# Designing a minibinder against a Bacillaceae ACB domain-containing protein

A phenylalanine offers its aromatic ring from a helix of the target, an ACB domain-containing protein from Bacillaceae, amid a largely polar site. The binder is a helical, 94-residue miniprotein.

Target sequence: MEQYIEQLTEIFKEWKEKSPFIAECFKKRDRNKAKEPMIYFFHQFLKALFFGNRKMVDEQVFLKWKENVKKLNGLPVNAIERLSFIEEQPDHYQSFIQLSELFSEWEKKSVILFKRKT

Starting binder: FDIDPNDREELRDFLRLLVVYLSGLDDEELRGYYRRARRSLRRLERGEEEPSEEIARLIRRAVEAGIEYLREHDPDQADELEELVRERQRRARR

Here is the predicted structure of the unmutated complex.
């Protein structure tokens, strides 16, 4: 339990530190520079989903993430649709908006989920 | 714009796009379209609703209204949505 919380906290911390850089990339209309960090944080968010559900992550989860994410008990609203858009369009500003909202929503929801499981 | 009311995959692709782009927009009409698109998407995915002209009409109206709103409030987002609408139409023809 504490290890999942610790890993989840580190993911949220890293997002908060790096997301201003991504925001600046989109402000400057530099989709190319935004793309790699967007893909990185897409995968970090997938990890955060599993950690918030107290589940381990392996490489197969990323390859077939839709099927595995659908099995989780706790998810953000419209998670599959929003994450699918981000995966297909990582260099689009709307993907950054959705990923930012997902991180914020999940940070709040995961706290509640950890309290309820006790 | 042209959308096949009998093509479940095409309708689903457009409804997903609307759920993403209309989410959180501060406009009463667009909030209504968002709710209708989300419900239709869920029902299509669950097999509880069949493809129909009514869903296709919803998509056309919602896309047009969404682009019009974004053109005024966030032109770059309007351009992005128009680009993706055309891309979805090209996919459906394959």

That phenylalanine is target F85, and binder V20, Y21 and L84 start out resting against it. Binder helix 2 faces target N78 and E81, while helix 4 runs past target R29, R31, E88, H92 and Y93. All structures and outcomes here are computed predictions, and binding was never measured.

## 1. R88Q

Swapping binder R88 in helix 4 for glutamine lowers predicted affinity relative to the start. Arginine forms a salt bridge with target E88, whereas the shorter, neutral glutamine finds no lasting partner. Losing that charge pair probably explains the drop, and R88 stays.

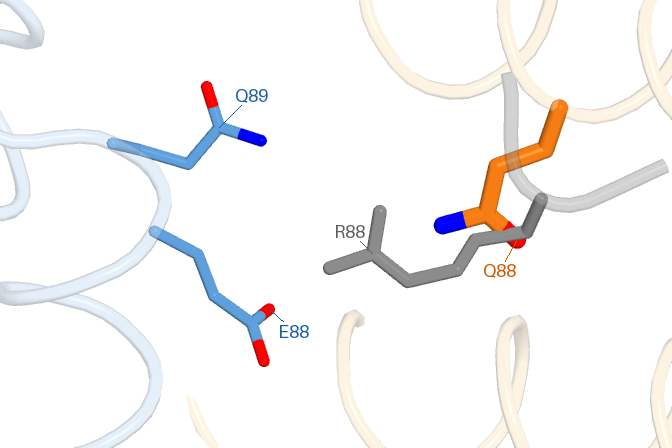
R88Q beside target E88 and Q89, with the old side chain gray, the new one orange and target residues blue. Only one of the repeated predictions is pictured each time, with dashes for its possible hydrogen bonds; the discussion ignores those that don't recur across predictions.

## 2. V19F

With V19F in helix 1, the design ranks lower than the start. Valine sits against target N78, but with phenylalanine the binder cannot be placed reliably. The ring may be too bulky here.

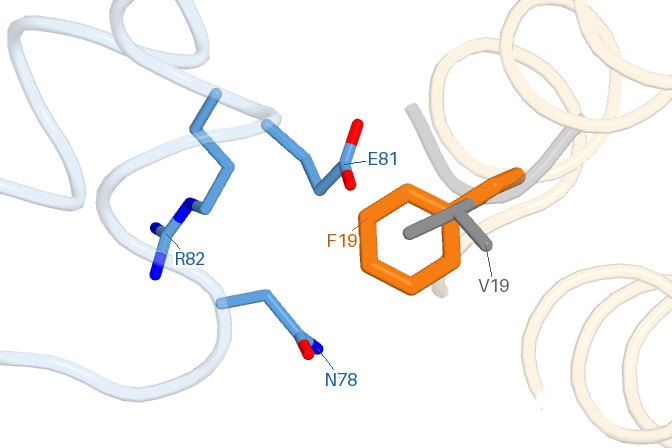
V19F with target N78, E81 and R82.

## 3. D74S

The loop swap D74S gives much higher predicted affinity, making this the best design so far. Aspartate has no stable target contact, and serine only grazes target Y93. Elsewhere, binder V20 gains packing against target E81 and a backbone hydrogen bond to target Q94, while binder Q77 reaches target I97. Serine may act indirectly, letting the helices settle better.

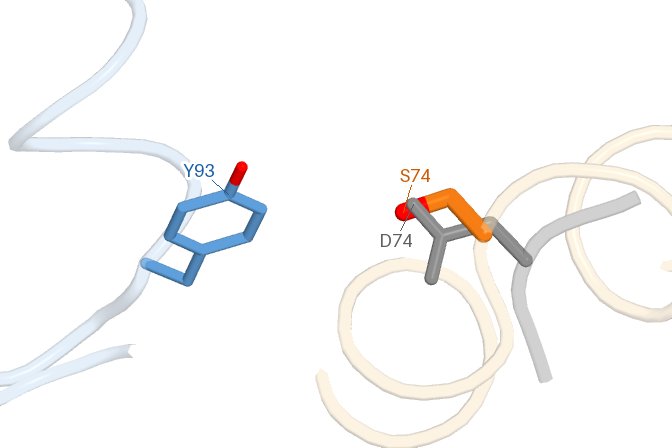
D74S with target Y93.

## 4. L41I and E80M

Adding L41I in helix 2 and E80M in helix 4 ranks far lower than D74S alone. Beforehand, L41 touches target E81, while E80 lies against target H92 and Y93 and hydrogen-bonds to the backbone of Y93 and Q94. Afterward there is no dependable pose, and either swap could be responsible.

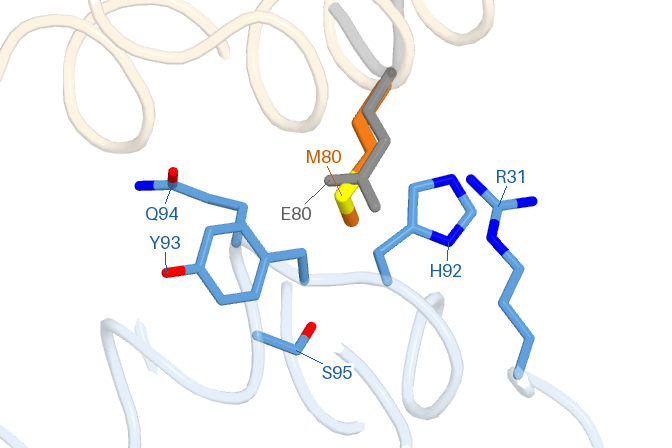
E80M, laid onto the earlier design's pose, with target R31, H92, Y93 and Q94.

## 5. Y21H and E80M

Pairing Y21H in helix 1 with E80M is predicted to bind much more weakly than the best design so far. Y21 normally covers target F85 and Q94, but this variant's placement is uncertain. Methionine cannot reproduce glutamate's hydrogen bonds to the target backbone, which makes it a suspect, though neither swap is isolated.

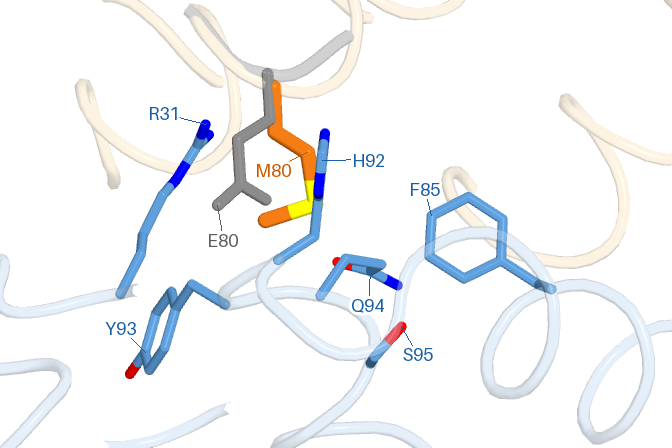
E80M, overlaid on the earlier design's pose, with target F85, H92, Y93 and Q94.

## 6. R38N

Predicted affinity is about unchanged by R38N in helix 2. Arginine's hydrogen bond to target N78 gives way to a glancing contact, and binder V20 leaves target E81. Those losses appear tolerable here, but the swap is not kept.

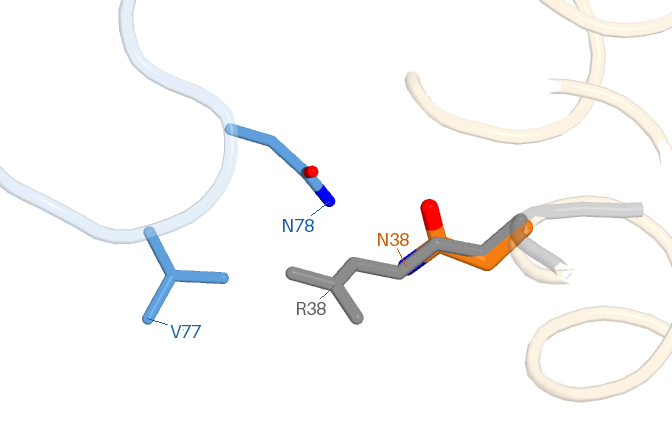
R38N with target V77 and N78.

## 7. S40A and D76G

Together, S40A in helix 2 and D76G in helix 4 rank far lower. Binder position 40 has no steady contact either way. D76 forms a salt bridge with target R29, which glycine hardly reaches, and binder V20 and Q77 lose target E81 and I97, respectively. Glycine may loosen the helix, although S40A could contribute.

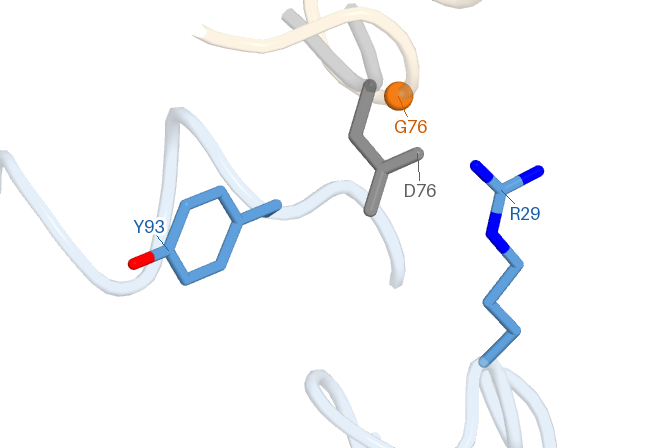
D76G with target R29 and Y93.

## 8. Y34T

The design with Y34T in helix 2 is predicted to bind much more weakly. Tyrosine hydrogen-bonds to target N78; with threonine, no clear binding arrangement emerges. Threonine also carries a hydroxyl, but probably lacks the reach.

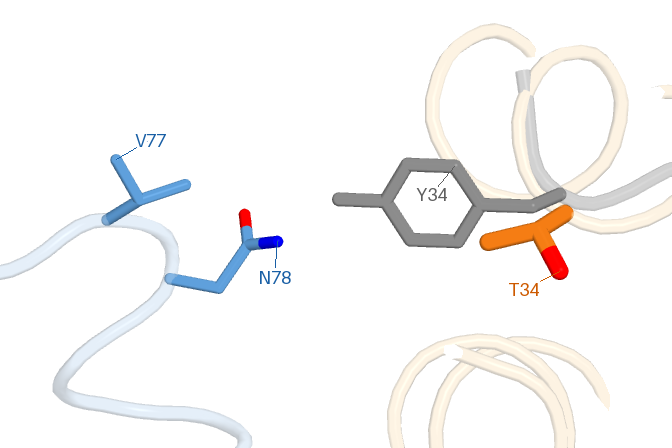
Y34T with target V77 and N78.

## 9. D76I

Predicted affinity is higher with D76I in helix 4, which joins D74S in the best design so far. Isoleucine trades the salt bridge with target R29 for packing against R29 and Y93, and binder D79 takes over the charge pairing. The gain plausibly comes from adding nonpolar contact while the arginine keeps an acidic partner.

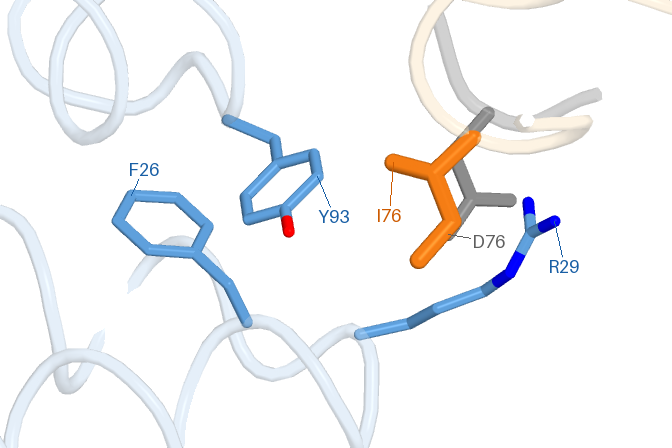
D76I with target F26, R29 and Y93.

## 10. Y21S

Y21S in helix 1 ranks lower than the best design so far. Serine only brushes target F85 and Q94, where tyrosine packs. Binder L17 also loses target F85 and binder V20 stops packing against target Q94, although binder V19 gains target E81. The large ring seems to support the surrounding patch.

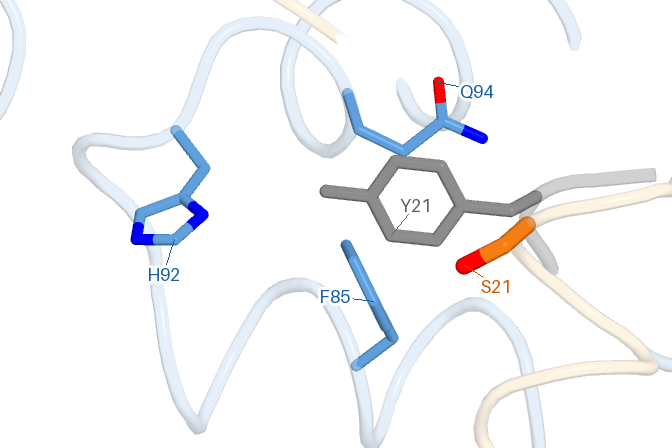
Y21S with target F85, H92 and Q94.

## 11. R42W

R42W in helix 2 lowers predicted affinity. Arginine hydrogen-bonds to target N78 and forms a salt bridge with target E81, and tryptophan holds neither. Binder L17 and L84 also lose target F85 and Q89, respectively. A flexible, positive side chain apparently suits this polar pair better than a rigid ring.

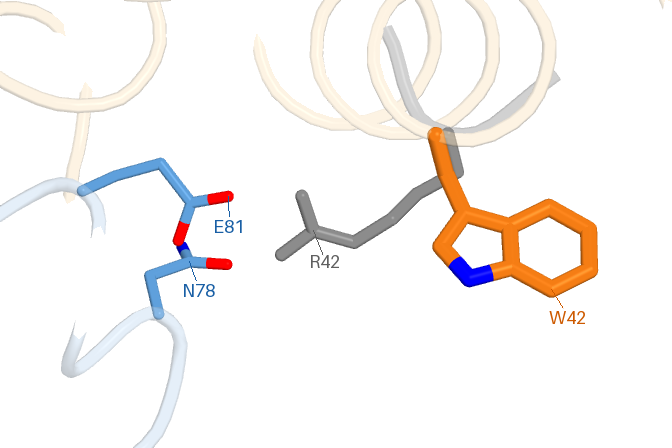
R42W with target N78 and E81.

## 12. Y34K

With Y34K in helix 2, predicted affinity is much lower. Tyrosine's hydrogen bond to target N78 disappears, lysine makes no lasting contact, and binder V19 loses N78 too. Since both threonine and lysine fare poorly, the ring's placement of the hydroxyl may be what matters.

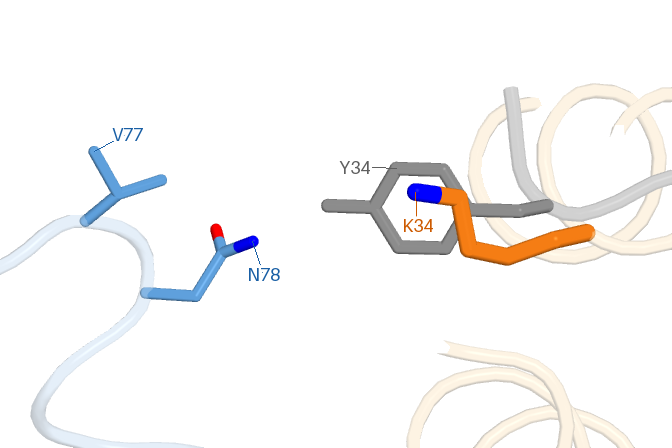
Y34K with target V77 and N78.

## 13. L84K

L84K in helix 4 ranks far lower. Leucine nestles against target F85, Q89 and H92; lysine hydrogen-bonds to Q89 and H92 but packs only against H92. Binder L17 loses target F85, and binder V19 and R42 lose target N78. The added charge or reduced packing may unsettle the wider interface.

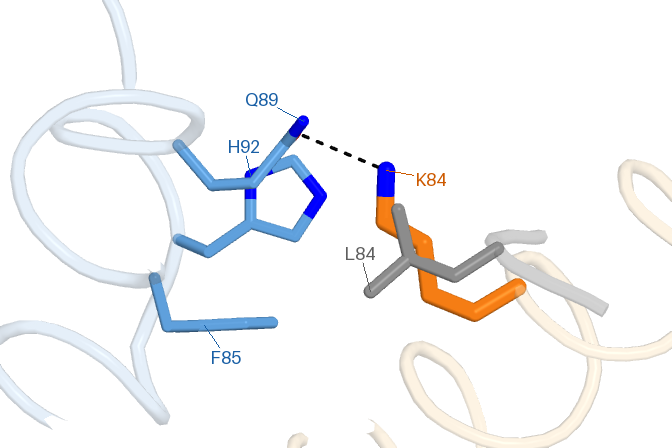
L84K with target F85, Q89 and H92.

## 14. L70F and L84Q

The design combining L70F in helix 3 with L84Q in helix 4 is predicted to bind more tightly, and both swaps carry forward. Glutamine keeps leucine's packing against target F85, Q89 and H92 and adds hydrogen bonds to the latter two, although binder V20 stops packing against target Q94. Binder position 70 has no steady target contact before or after. Q84 offers the more visible explanation, but the credit cannot be divided.

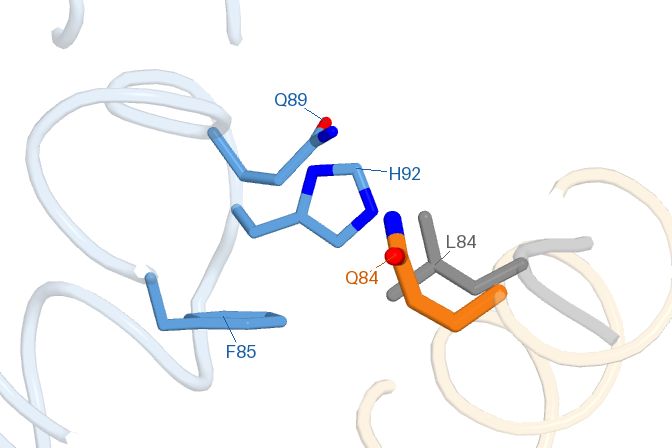
L84Q with target F85, Q89 and H92.

## 15. R38S

R38S in helix 2 ranks lower than the best design so far. Serine scarcely reaches target N78, arginine's hydrogen-bond partner. Binder V20 loses target E81, while binder S23 gains a hydrogen bond to target Q98. R38N has similar losses at no clear cost in an earlier design, so the contacts do not explain the difference.

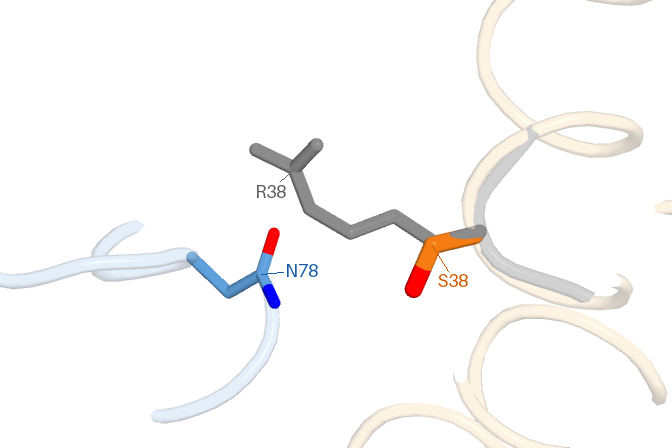
R38S with target N78.

## 16. Q77L and E83D

Two helix 4 swaps, Q77L and E83D, give lower predicted affinity. Leucine retains packing against target Y93 and I97 but touches Q94 without glutamine's hydrogen bond. The shorter aspartate loses the salt bridge to target R31. Among other shifts, binder V20 loses its backbone hydrogen bond to target Q94. Either swap could account for the decline.

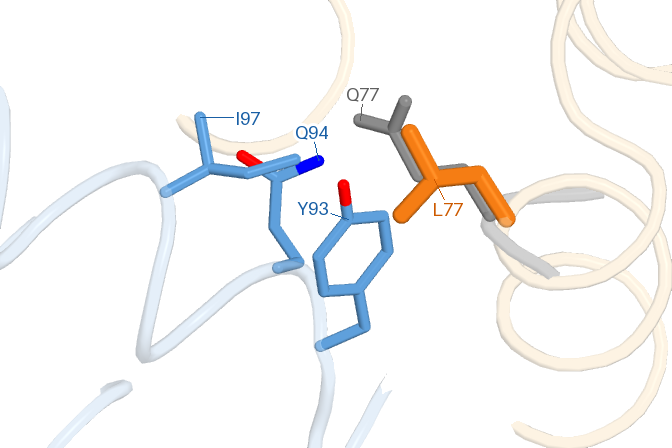
Q77L with target Y93, Q94 and I97.

## 17. E80I

With E80I in helix 4, the binder is predicted to bind far more weakly. Glutamate pairs with target R31, lies against H92 and Y93, and hydrogen-bonds to the backbone of Y93 and Q94. Isoleucine leaves the pose unresolved. As with the E80M designs, losing the carboxylate is a likely cause.

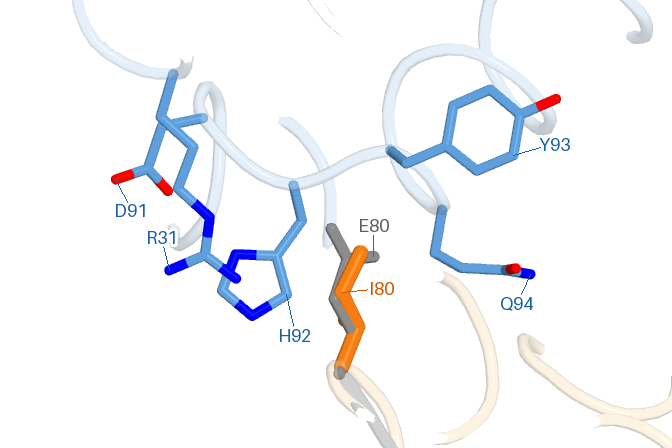
E80I, laid onto the earlier design's pose, with target R31, H92, Y93 and Q94.

## 18. R42Y and E83S

R42Y in helix 2 with E83S in helix 4 ranks lower. Neither new residue holds the target, so R42's links to target N78 and E81 go, along with E83's salt bridge to target R31. Packing against target E81 and Q89 also thins. The lost charge pairs probably matter, in unknown proportions.

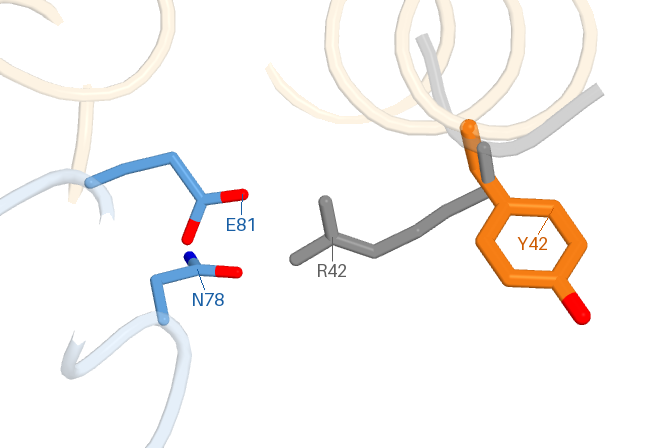
R42Y with target N78 and E81.

## The final design

The overall best is design 14, which carries L70F, D74S, D76I and L84Q and ranks far higher than the start, with a confidently predicted interface.

Final binder: FDIDPNDREELRDFLRLLVVYLSGLDDEELRGYYRRARRSLRRLERGEEEPSEEIARLIRRAVEAGIEYFREHSPIQADELEEQVRERQRRARR

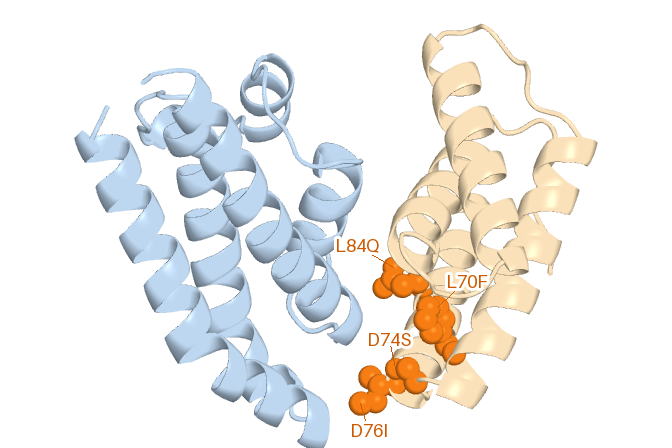
The final complex, with the target pale blue, the binder pale orange and side chains that differ from the start as orange spheres.

## What this target wants

Around target F85, the predictions favor nonpolar packing from binder V20 and a large ring at binder position 21. At binder 84 they favor a neutral side chain that preserves packing, with glutamine, tested alongside L70F, adding hydrogen bonds. Target N78 and E81 are best served by binder Y34 and R42, while binder 38 tolerates asparagine in place of arginine.

Along binder helix 4, the predictions favor E80 against the target backbone, and isoleucine at 76 with D79 pairing with target R29. Binder Q77 and E83 appear worth keeping, though the evidence comes from paired swaps. Serine at binder 74 helps greatly despite hardly meeting the target.

The predictions argue against nonpolar replacements at binder 80, aromatics at 19 or 42, serine at 21 or 38, threonine or lysine at 34, lysine at 84, glutamine at 88 and, less certainly, glycine at 76.